The target is a pyridoxamine 5'-phosphate oxidase family protein from Streptomycetaceae.

Target sequence: MSTPRAEHEAALALLAAVPYGRLALTREALPHMAVTRHIVTPDGHLILRTHKGWDIHRSADGAVVAYVADNTASGQPEAWAVQLTGTAYAMTPTRAQRMRFGEQPAAADGVPFEPVYLRIEPGYATSYRVSGLPQ

Starting minibinder: GPEPFLHFLGPITAEERAQLREARAKAKVLLARVERFINRPGGRDNPEAQKLRRKLQELPKAIPRATRKIWVNVLRGQEELLRERVEKLI

Predicted structure:
Amino acid sequence: MSTPRAEHEAALALLAAVPYGRLALTREALPHMAVTRHIVTPDGHLILRTHKGWDIHRSADGAVVAYVADNTASGQPEAWAVQLTGTAYAMTPTRAQRMRFGEQPAAADGVPFEPVYLRIEPGYATSYRVSGLPQ
Amino acid sequence: GPEPFLHFLGPITAEERAQLREARAKAKVLLARVERFINRPGGRDNPEAQKLRRKLQELPKAIPRATRKIWVNVLRGQEELLRERVEKLI
Repeated sequence: MSTPRAEHEAALALLAAVPYGRLALTREALPHMAVTRHIVTPDGHLILRTHKGWDIHRSADGAVVAYVADNTASGQPEAWAVQLTGTAYAMTPTRAQRMRFGEQPAAADGVPFEPVYLRIEPGYATSYRVSGLPQ
Repeated sequence: GPEPFLHFLGPITAEERAQLREARAKAKVLLARVERFINRPGGRDNPEAQKLRRKLQELPKAIPRATRKIWVNVLRGQEELLRERVEKLI
């Protein structure tokens, strides 16, 4: 049985391998999911970049969320998925952190993209692996 | 056939539903505690108490709507987090 620390480290390594994931949160007592850009920080947290106009950050701030990433669309026969659960907080990234995100989208839903950021402190994480996916 | 990674999107079990019902009951108790705190002198001006009240009003509504495994740890974790914050407030 893996330790909780080992599971977090494995999940973070997988998350670092892809640029996007899916944030699951409750908004106005309803389930909500959003695709977000993320980075993994050296201290084992995630920072997400989302668009201010989607107003996800207000619901996520001070809330427990789930975050999912996978490589199933990569075309590889070996695939993985990661789910982690953690507490999210609105944040202002450092300049170094913003640089790691690279270029941002020009627009979201027809308006200029306005970045807002969340930090997730992972509390629980699992990963799943599958072999021999049909091509 | 279903996708190989549907485990966390799978339906919650009866045991998981029972755990969520317990979390819902606990959230209602926490809400009552926060409302009593807010009704004390100075309580209505406390921004943390007002934020906790709003989150504790939403959580019991969100719980019966959860049908998939991905939400179990989110909603149970939310109750635990809010309990810790209420204990710190009071």

Every structure here is modeled, and every verdict on binding is a prediction from those models, not a measurement.

## Round 1: Trp71

We begin with threonine in place of the binder's Trp71, which is predicted to diminish binding sharply. From helix 4, the tryptophan lies against the target's Ala24, Leu25 and Pro31. With threonine, the binder cannot be placed reliably, perhaps because so small a side chain leaves that patch uncovered. The starting sequence remains our working design.

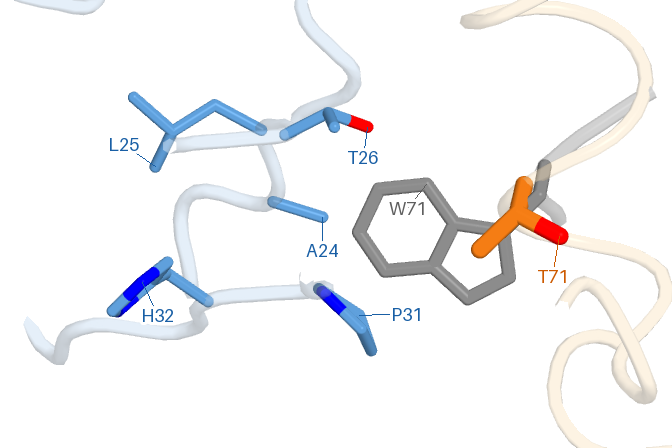
Threonine (new, orange) in place of Trp71 (old, gray), with target residues in blue, including Ala24, Leu25 and Pro31. Only one of the repeated predictions is pictured each time, with dashes for its possible hydrogen bonds; the discussion ignores those that don't recur across predictions.

## Round 2: Pro64

Glutamate in place of Pro64, in helix 3, ranks worse. Neither residue keeps a hold on the target. Elsewhere, binder Lys55 loses its hydrogen bond to the backbone of target Asp61, while binder Val74 picks up target Val64. The effect may be indirect, and we keep proline.

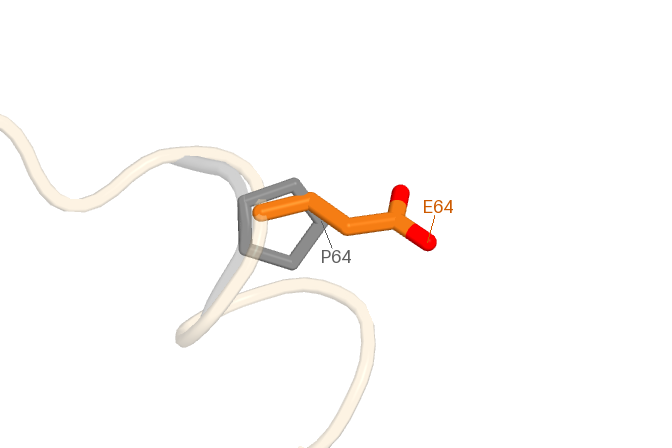
Glutamate in place of Pro64, with no target residue near enough to draw.

## Round 3: His7 and Ile70

With methionine in place of His7 and tyrosine in place of Ile70, computed binding goes far down. In the working design, His7 rests on target Tyr128 and Ile70 on target Ala66. The variant has no convincing bound arrangement. Tyrosine might crowd its site, but we cannot separate the mutations, and both are dropped.

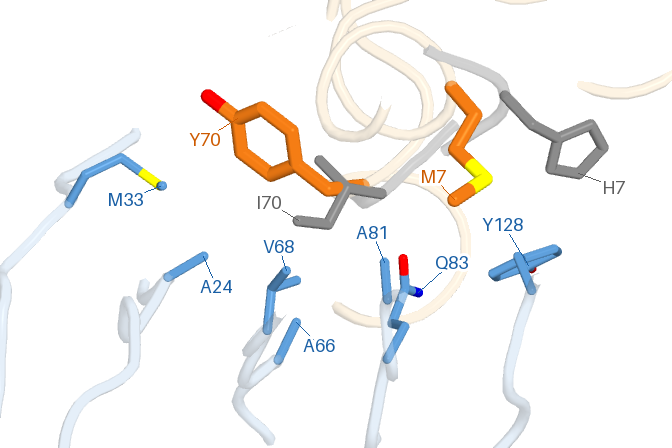
Methionine in place of His7 and tyrosine in place of Ile70, near target Ala24, Ala66 and Tyr128.

## Round 4: Arg65 and Leu81

Next come valine in place of Arg65 and arginine in place of Leu81, and the pair scores far below the working design. Arg65 touches target Ala29 and Leu30 and hydrogen-bonds to the Ala29 backbone, while Leu81 covers target Ala63 and Val64. Shortening one side chain and charging the other may disturb these nonpolar contacts, though the variant's placement is too uncertain to tell. Neither stays.

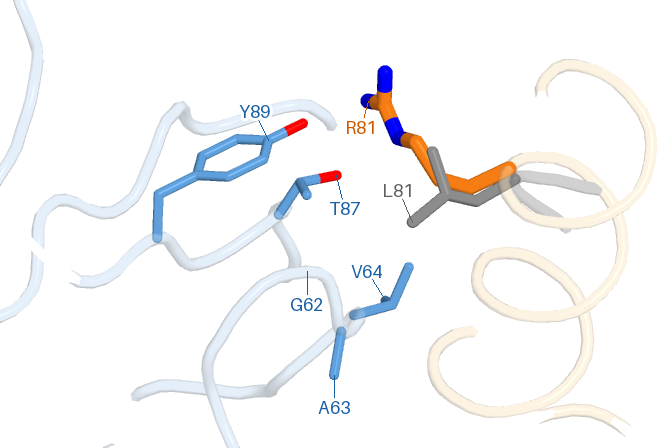
Arginine in place of Leu81, overlaid on the earlier design's pose near target Ala63, Val64 and Tyr89.

## Round 5: Pro4 and Phe8

In helix 1, arginine in place of Pro4 with isoleucine in place of Phe8 is expected to give a weaker binder. Proline sits against target Val130, whereas arginine only grazes target Tyr128. Isoleucine keeps the phenylalanine's target partners, Val68, Gln83 and Tyr128, and binder Asn73 gains target Thr85. Either mutation could be responsible, and we take neither.

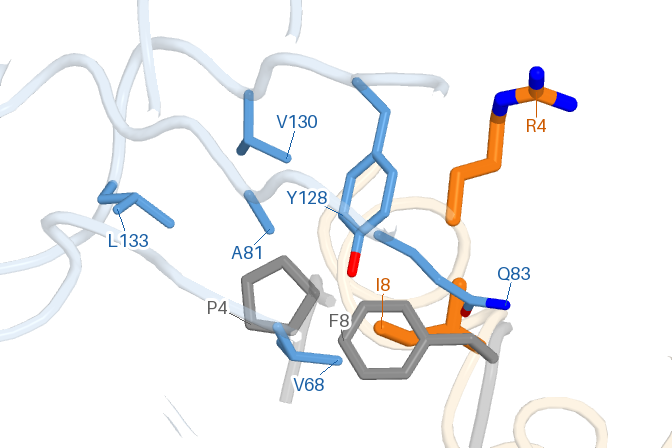
Arginine in place of Pro4 and isoleucine in place of Phe8, near target Val68, Tyr128 and Val130.

## Round 6: Phe5

Leucine in place of Phe5 is predicted to boost binding. Both side chains nestle among the target's Ala79, Trp80, Ala81, Tyr128 and Val130, but leucine trades target Thr72 for Arg129. A branched aliphatic group plausibly fits this largely hydrophobic patch more comfortably than a flat ring. Leu5 joins the working design.

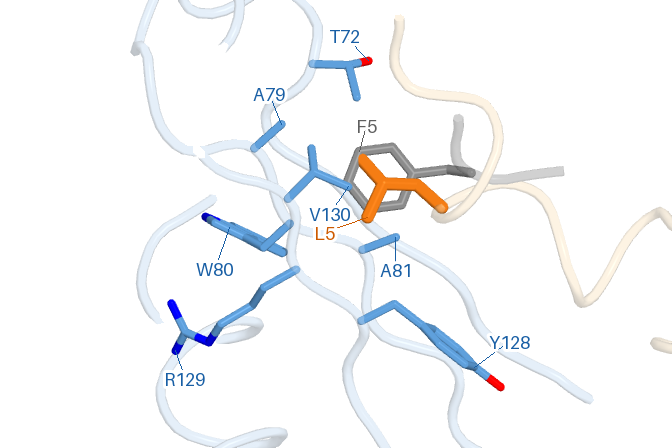
Leucine in place of Phe5, among target Ala79, Trp80, Ala81, Tyr128 and Val130.

## Round 7: Leu81

Put methionine in place of Leu81, and computed binding goes down. Leucine presses on target Val64, while methionine merely brushes it and target Gly62, Ala63 and Thr87. Binder Phe8 also loses target Gln83. The more flexible chain seems to exchange a settled contact for glancing ones, so leucine stays.

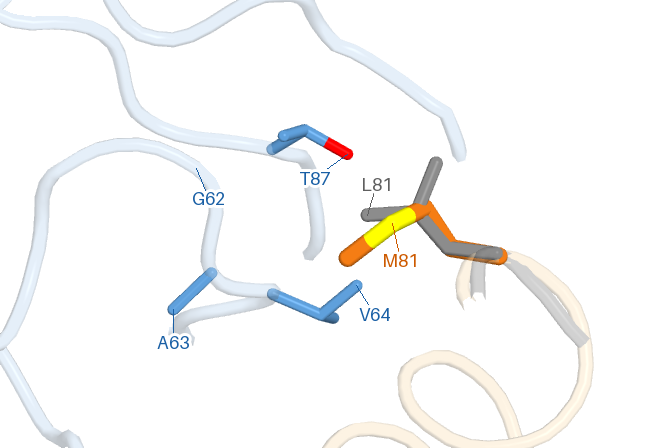
Methionine in place of Leu81, beside target Gly62, Ala63, Val64 and Thr87.

## Round 8: Phe8

Isoleucine in place of Phe8, now on its own, ranks far worse. Either residue reaches target Val68 and Gln83, and the only contact lost is between binder Arg65 and target Ala29. That hardly explains so large a drop, although a broad ring may cover the surface more fully. We retain Phe8.

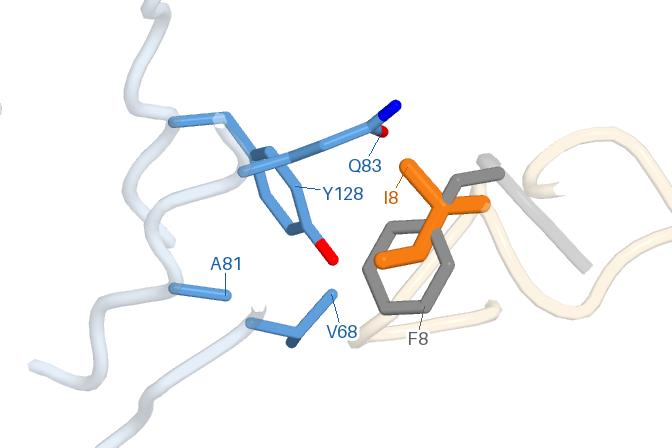
Isoleucine in place of Phe8, with target Val68, Ala81, Gln83 and Tyr128.

## Round 9: Lys55 and Arg65

In helix 3, arginine in place of Lys55 plus histidine in place of Arg65 scores above the working design. Lysine hydrogen-bonds to the backbone of target Asp61; arginine, with its forked set of donors, also reaches that of Ser59. His65 gives up target Ala29, hydrogen bond included, and lies against Leu30 and Pro31.

Meanwhile, target Thr26 exchanges binder Trp71 for Glu58, and binder Phe8 loses target Gln83. The added backbone bond may help, but neither mutation is tested alone. We carry both forward.

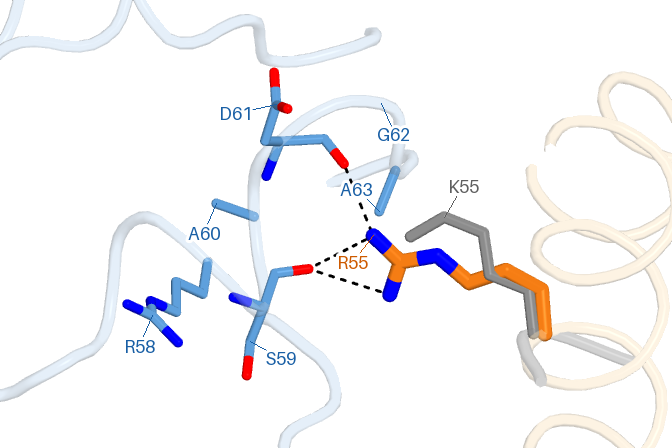
Arginine in place of Lys55, beside the target stretch from Arg58 to Ala63.

## Round 10: Glu16 and Lys61

Computed binding goes up with aspartate in place of Glu16 and arginine in place of Lys61. Position 16, in helix 2, has no lasting target contact either way, and position 61 meets target Ala29 as before. Binder Gln78 even loses its packing against target Val64. The contacts leave this gain unexplained, and both charge-preserving mutations enter the working design.

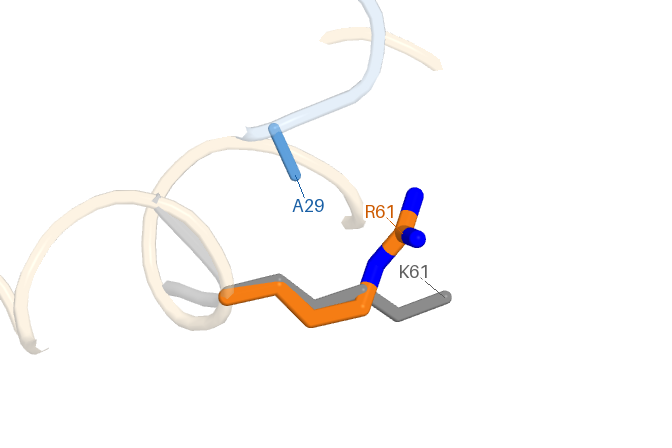
Arginine in place of Lys61, next to target Ala29.

## Round 11: Pro4 and Trp71

Glutamate in place of Pro4 with phenylalanine in place of Trp71 ranks about the same. Neither residue at position 4 engages the target consistently. Phe71 keeps target Ala24, Leu25 and Pro31 but loses His32 and Met33. Binder Pro2 gains target Leu133, and binder Phe8 gains target Ala81 and Tyr128. Set beside round 1, this suggests that a smaller aromatic ring can serve, though the other changes may compensate. The working design is unchanged.

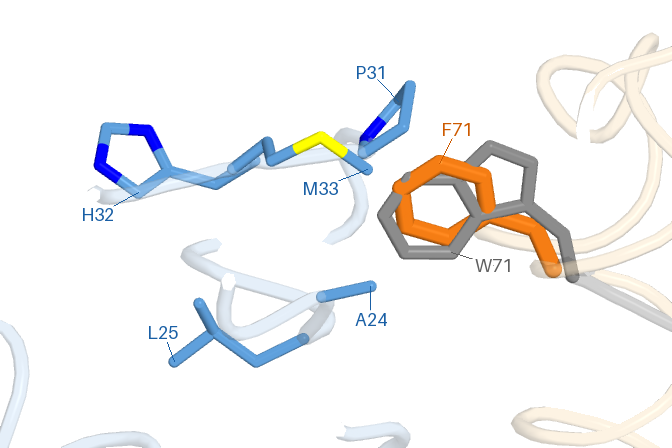
Phenylalanine in place of Trp71, with target Ala24, Leu25, Pro31, His32 and Met33.

## Round 12: Ala14

Proline in place of Ala14 leaves predicted binding essentially level. Neither residue makes a stable contact with the target. Proline often disrupts helices, but may be tolerated this early in helix 2. We stay with alanine.

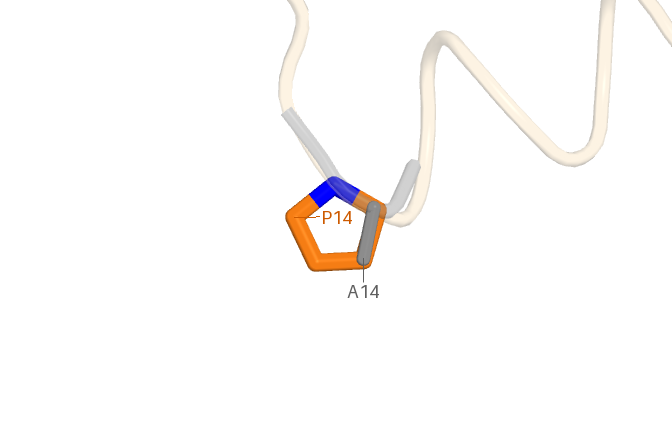
Proline in place of Ala14, with no target residue close enough to show.

## Round 13: Leu5 and Phe8

A design with glutamate in place of Leu5 and tyrosine in place of Phe8 is expected to be a much weaker binder. Glutamate lets go of the whole patch around target Trp80 and Tyr128, and tyrosine keeps target Val68 but not Gln83. Binder Pro2 and Pro4 find target Pro134 and Thr72, respectively, suggesting that helix 1 shifts. The cost of burying a charge is a likely cause, though tyrosine may contribute. Both are discarded.

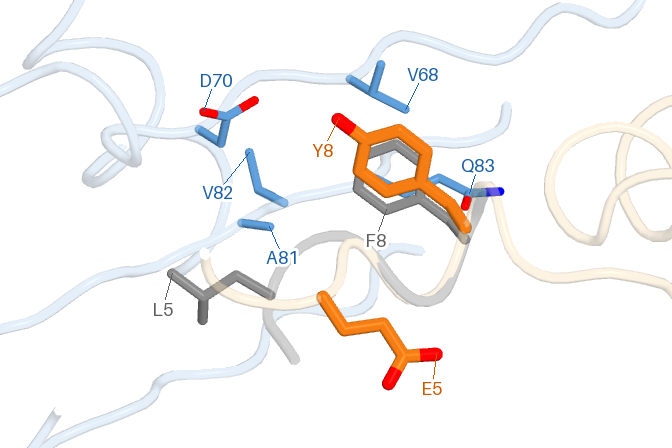
Glutamate in place of Leu5 and tyrosine in place of Phe8, with the old binder overlaid on the new pose near target Val68, Ala81 and Gln83.

## Round 14: Gly77 and Gln78

In helix 4, alanine in place of Gly77 with aspartate in place of Gln78 scores far below the working design. Alanine settles on target Val64, which glycine only skims. Aspartate still hydrogen-bonds to the Val64 backbone, but its packing moves from target Ala63 to Val64, which binder Val74 now touches too. Binder Arg55 abandons its bonds to target Ser59 and Asp61 for one to the Gly62 backbone and a contact with Ala63. That rearrangement may outweigh the added packing, and we adopt neither mutation.

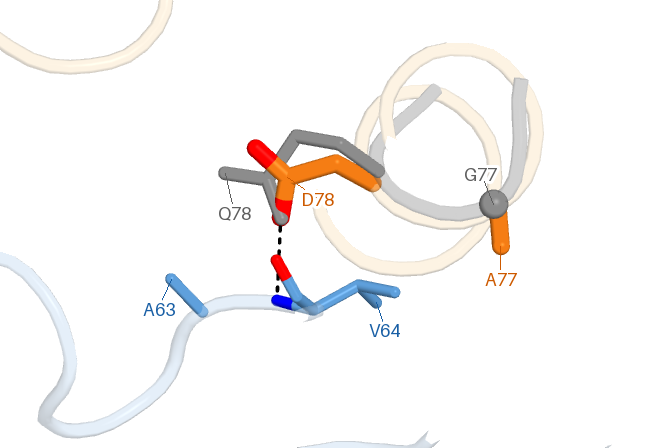
Alanine in place of Gly77 and aspartate in place of Gln78, beside target Ala63 and Val64.

## Round 15: Ala62 and Val74

Together, phenylalanine in place of Ala62 and leucine in place of Val74 are predicted to diminish binding greatly. Phenylalanine spreads beyond target Ala29 to Thr26, Leu30 and Pro31, and leucine adds target Val64 to Val65 and Ala66. Yet binder Glu58 loses target Thr26 and its hydrogen bonds to the Glu28 and Ala29 backbone. The extra bulk may push that polar anchor aside, so the smaller residues remain.

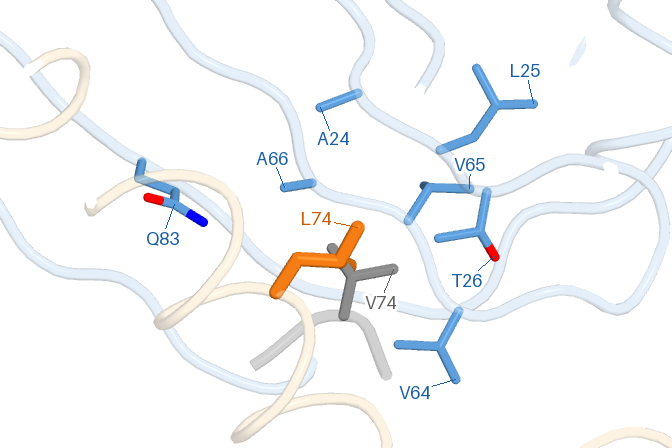
Leucine in place of Val74, near target Val64, Val65 and Ala66.

## Round 16: Phe8 and Val74

With glutamate in place of Phe8 and glycine in place of Val74, computed binding goes down steeply. Phe8 normally covers target Val68 and Gln83, and Val74 covers target Val65 and Ala66. No dependable complex emerges, possibly because both mutations remove hydrophobic surface and glycine can loosen a helix. We leave both behind.

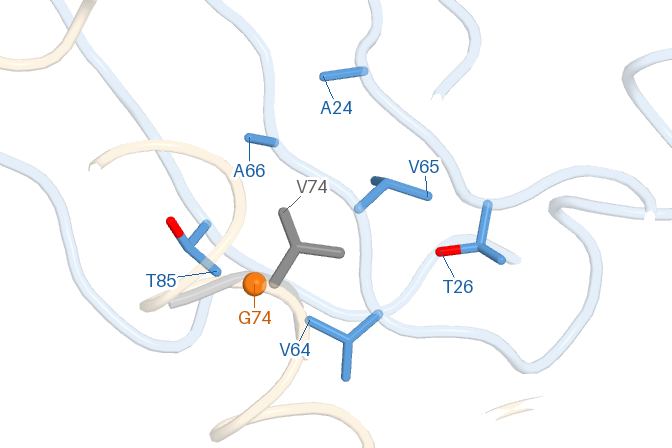
Glycine in place of Val74, superimposed on the earlier design's pose near target Val64, Val65 and Ala66.

## Round 17: Leu75 and Gln78

Methionine in place of Leu75, paired with valine in place of Gln78, ranks much worse. Leu75 scarcely reaches target Thr26, while Gln78 leans on target Ala63 and hydrogen-bonds to the Val64 backbone. A valine side chain cannot form such a bond, but with paired mutations and no trustworthy bound model, that explanation is tentative. Neither is kept.

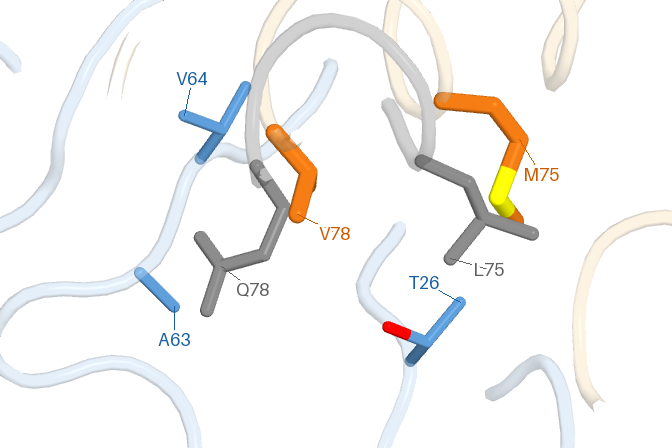
Methionine in place of Leu75 and valine in place of Gln78, with target Thr26, Ala63 and Val64.

## Round 18: Arg61 and Ala62

Lysine in place of Arg61 with methionine in place of Ala62 scores below the working design. Position 61 still meets target Ala29. Methionine extends past that residue to target Thr26, Leu30 and Pro31, while binder Gln78 loses target Ala63. Bulk at 62 may again disturb the fit, though the return to lysine could also matter. We set both aside.

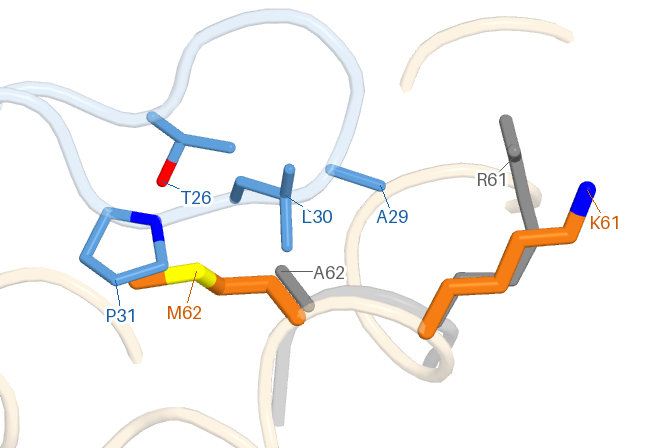
Lysine in place of Arg61 and methionine in place of Ala62, near target Thr26, Ala29, Leu30 and Pro31.

## What the predictions favor

The best design overall comes from round 10 and carries Leu5, Asp16, Arg55, Arg61 and His65. It ranks far better than the start, and its interface is predicted with confidence.

Final sequence: GPEPLLHFLGPITAEDRAQLREARAKAKVLLARVERFINRPGGRDNPEAQKLRRRLQELPRAIPHATRKIWVNVLRGQEELLRERVEKLI

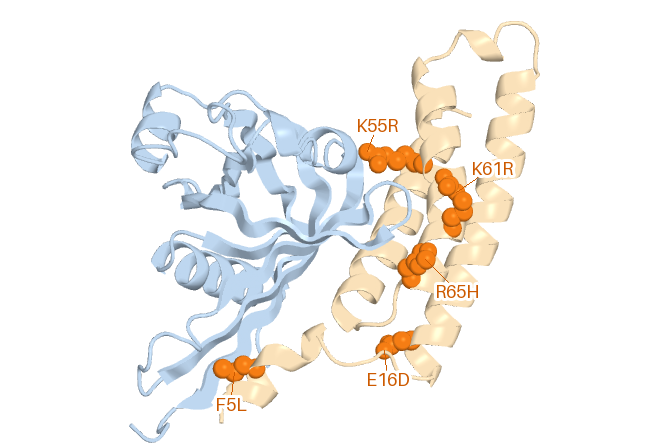
The final complex, with the target pale blue, the binder pale orange and side chains that differ from the start as orange spheres.

So what does this target want? On binder helix 1, the predictions favor leucine at 5 for the hydrophobic patch around target Trp80 and Tyr128, and phenylalanine at 8 against target Val68. On helix 4, they favor an aromatic ring at 71 against target Ala24, Leu25 and Pro31, with branched, nonpolar Ile70, Val74 and Leu81 along target Val64 to Ala66.

The hydrogen bonds go mostly to the target's backbone: from binder Arg55 to Ser59 and Asp61, from binder Glu58 to Glu28 and Ala29, from binder Gln78 to Val64, and from binder Arg85 to Gly62. Positions 58 and 85 are never varied, so their importance is inferred. Binder Arg61, Ala62 and His65 line the target from Ala29 to Pro31.

Single mutations argue against threonine at 71, isoleucine at 8, methionine at 81 and glutamate at 64. Paired ones warn, less surely, against charge at 5, 8 or 81, bulk at 62 or 70, resizing Val74 and shortening Gln78. Above all, the predictions favor nonpolar side chains sized to fit their patches while leaving the backbone hydrogen bonds intact.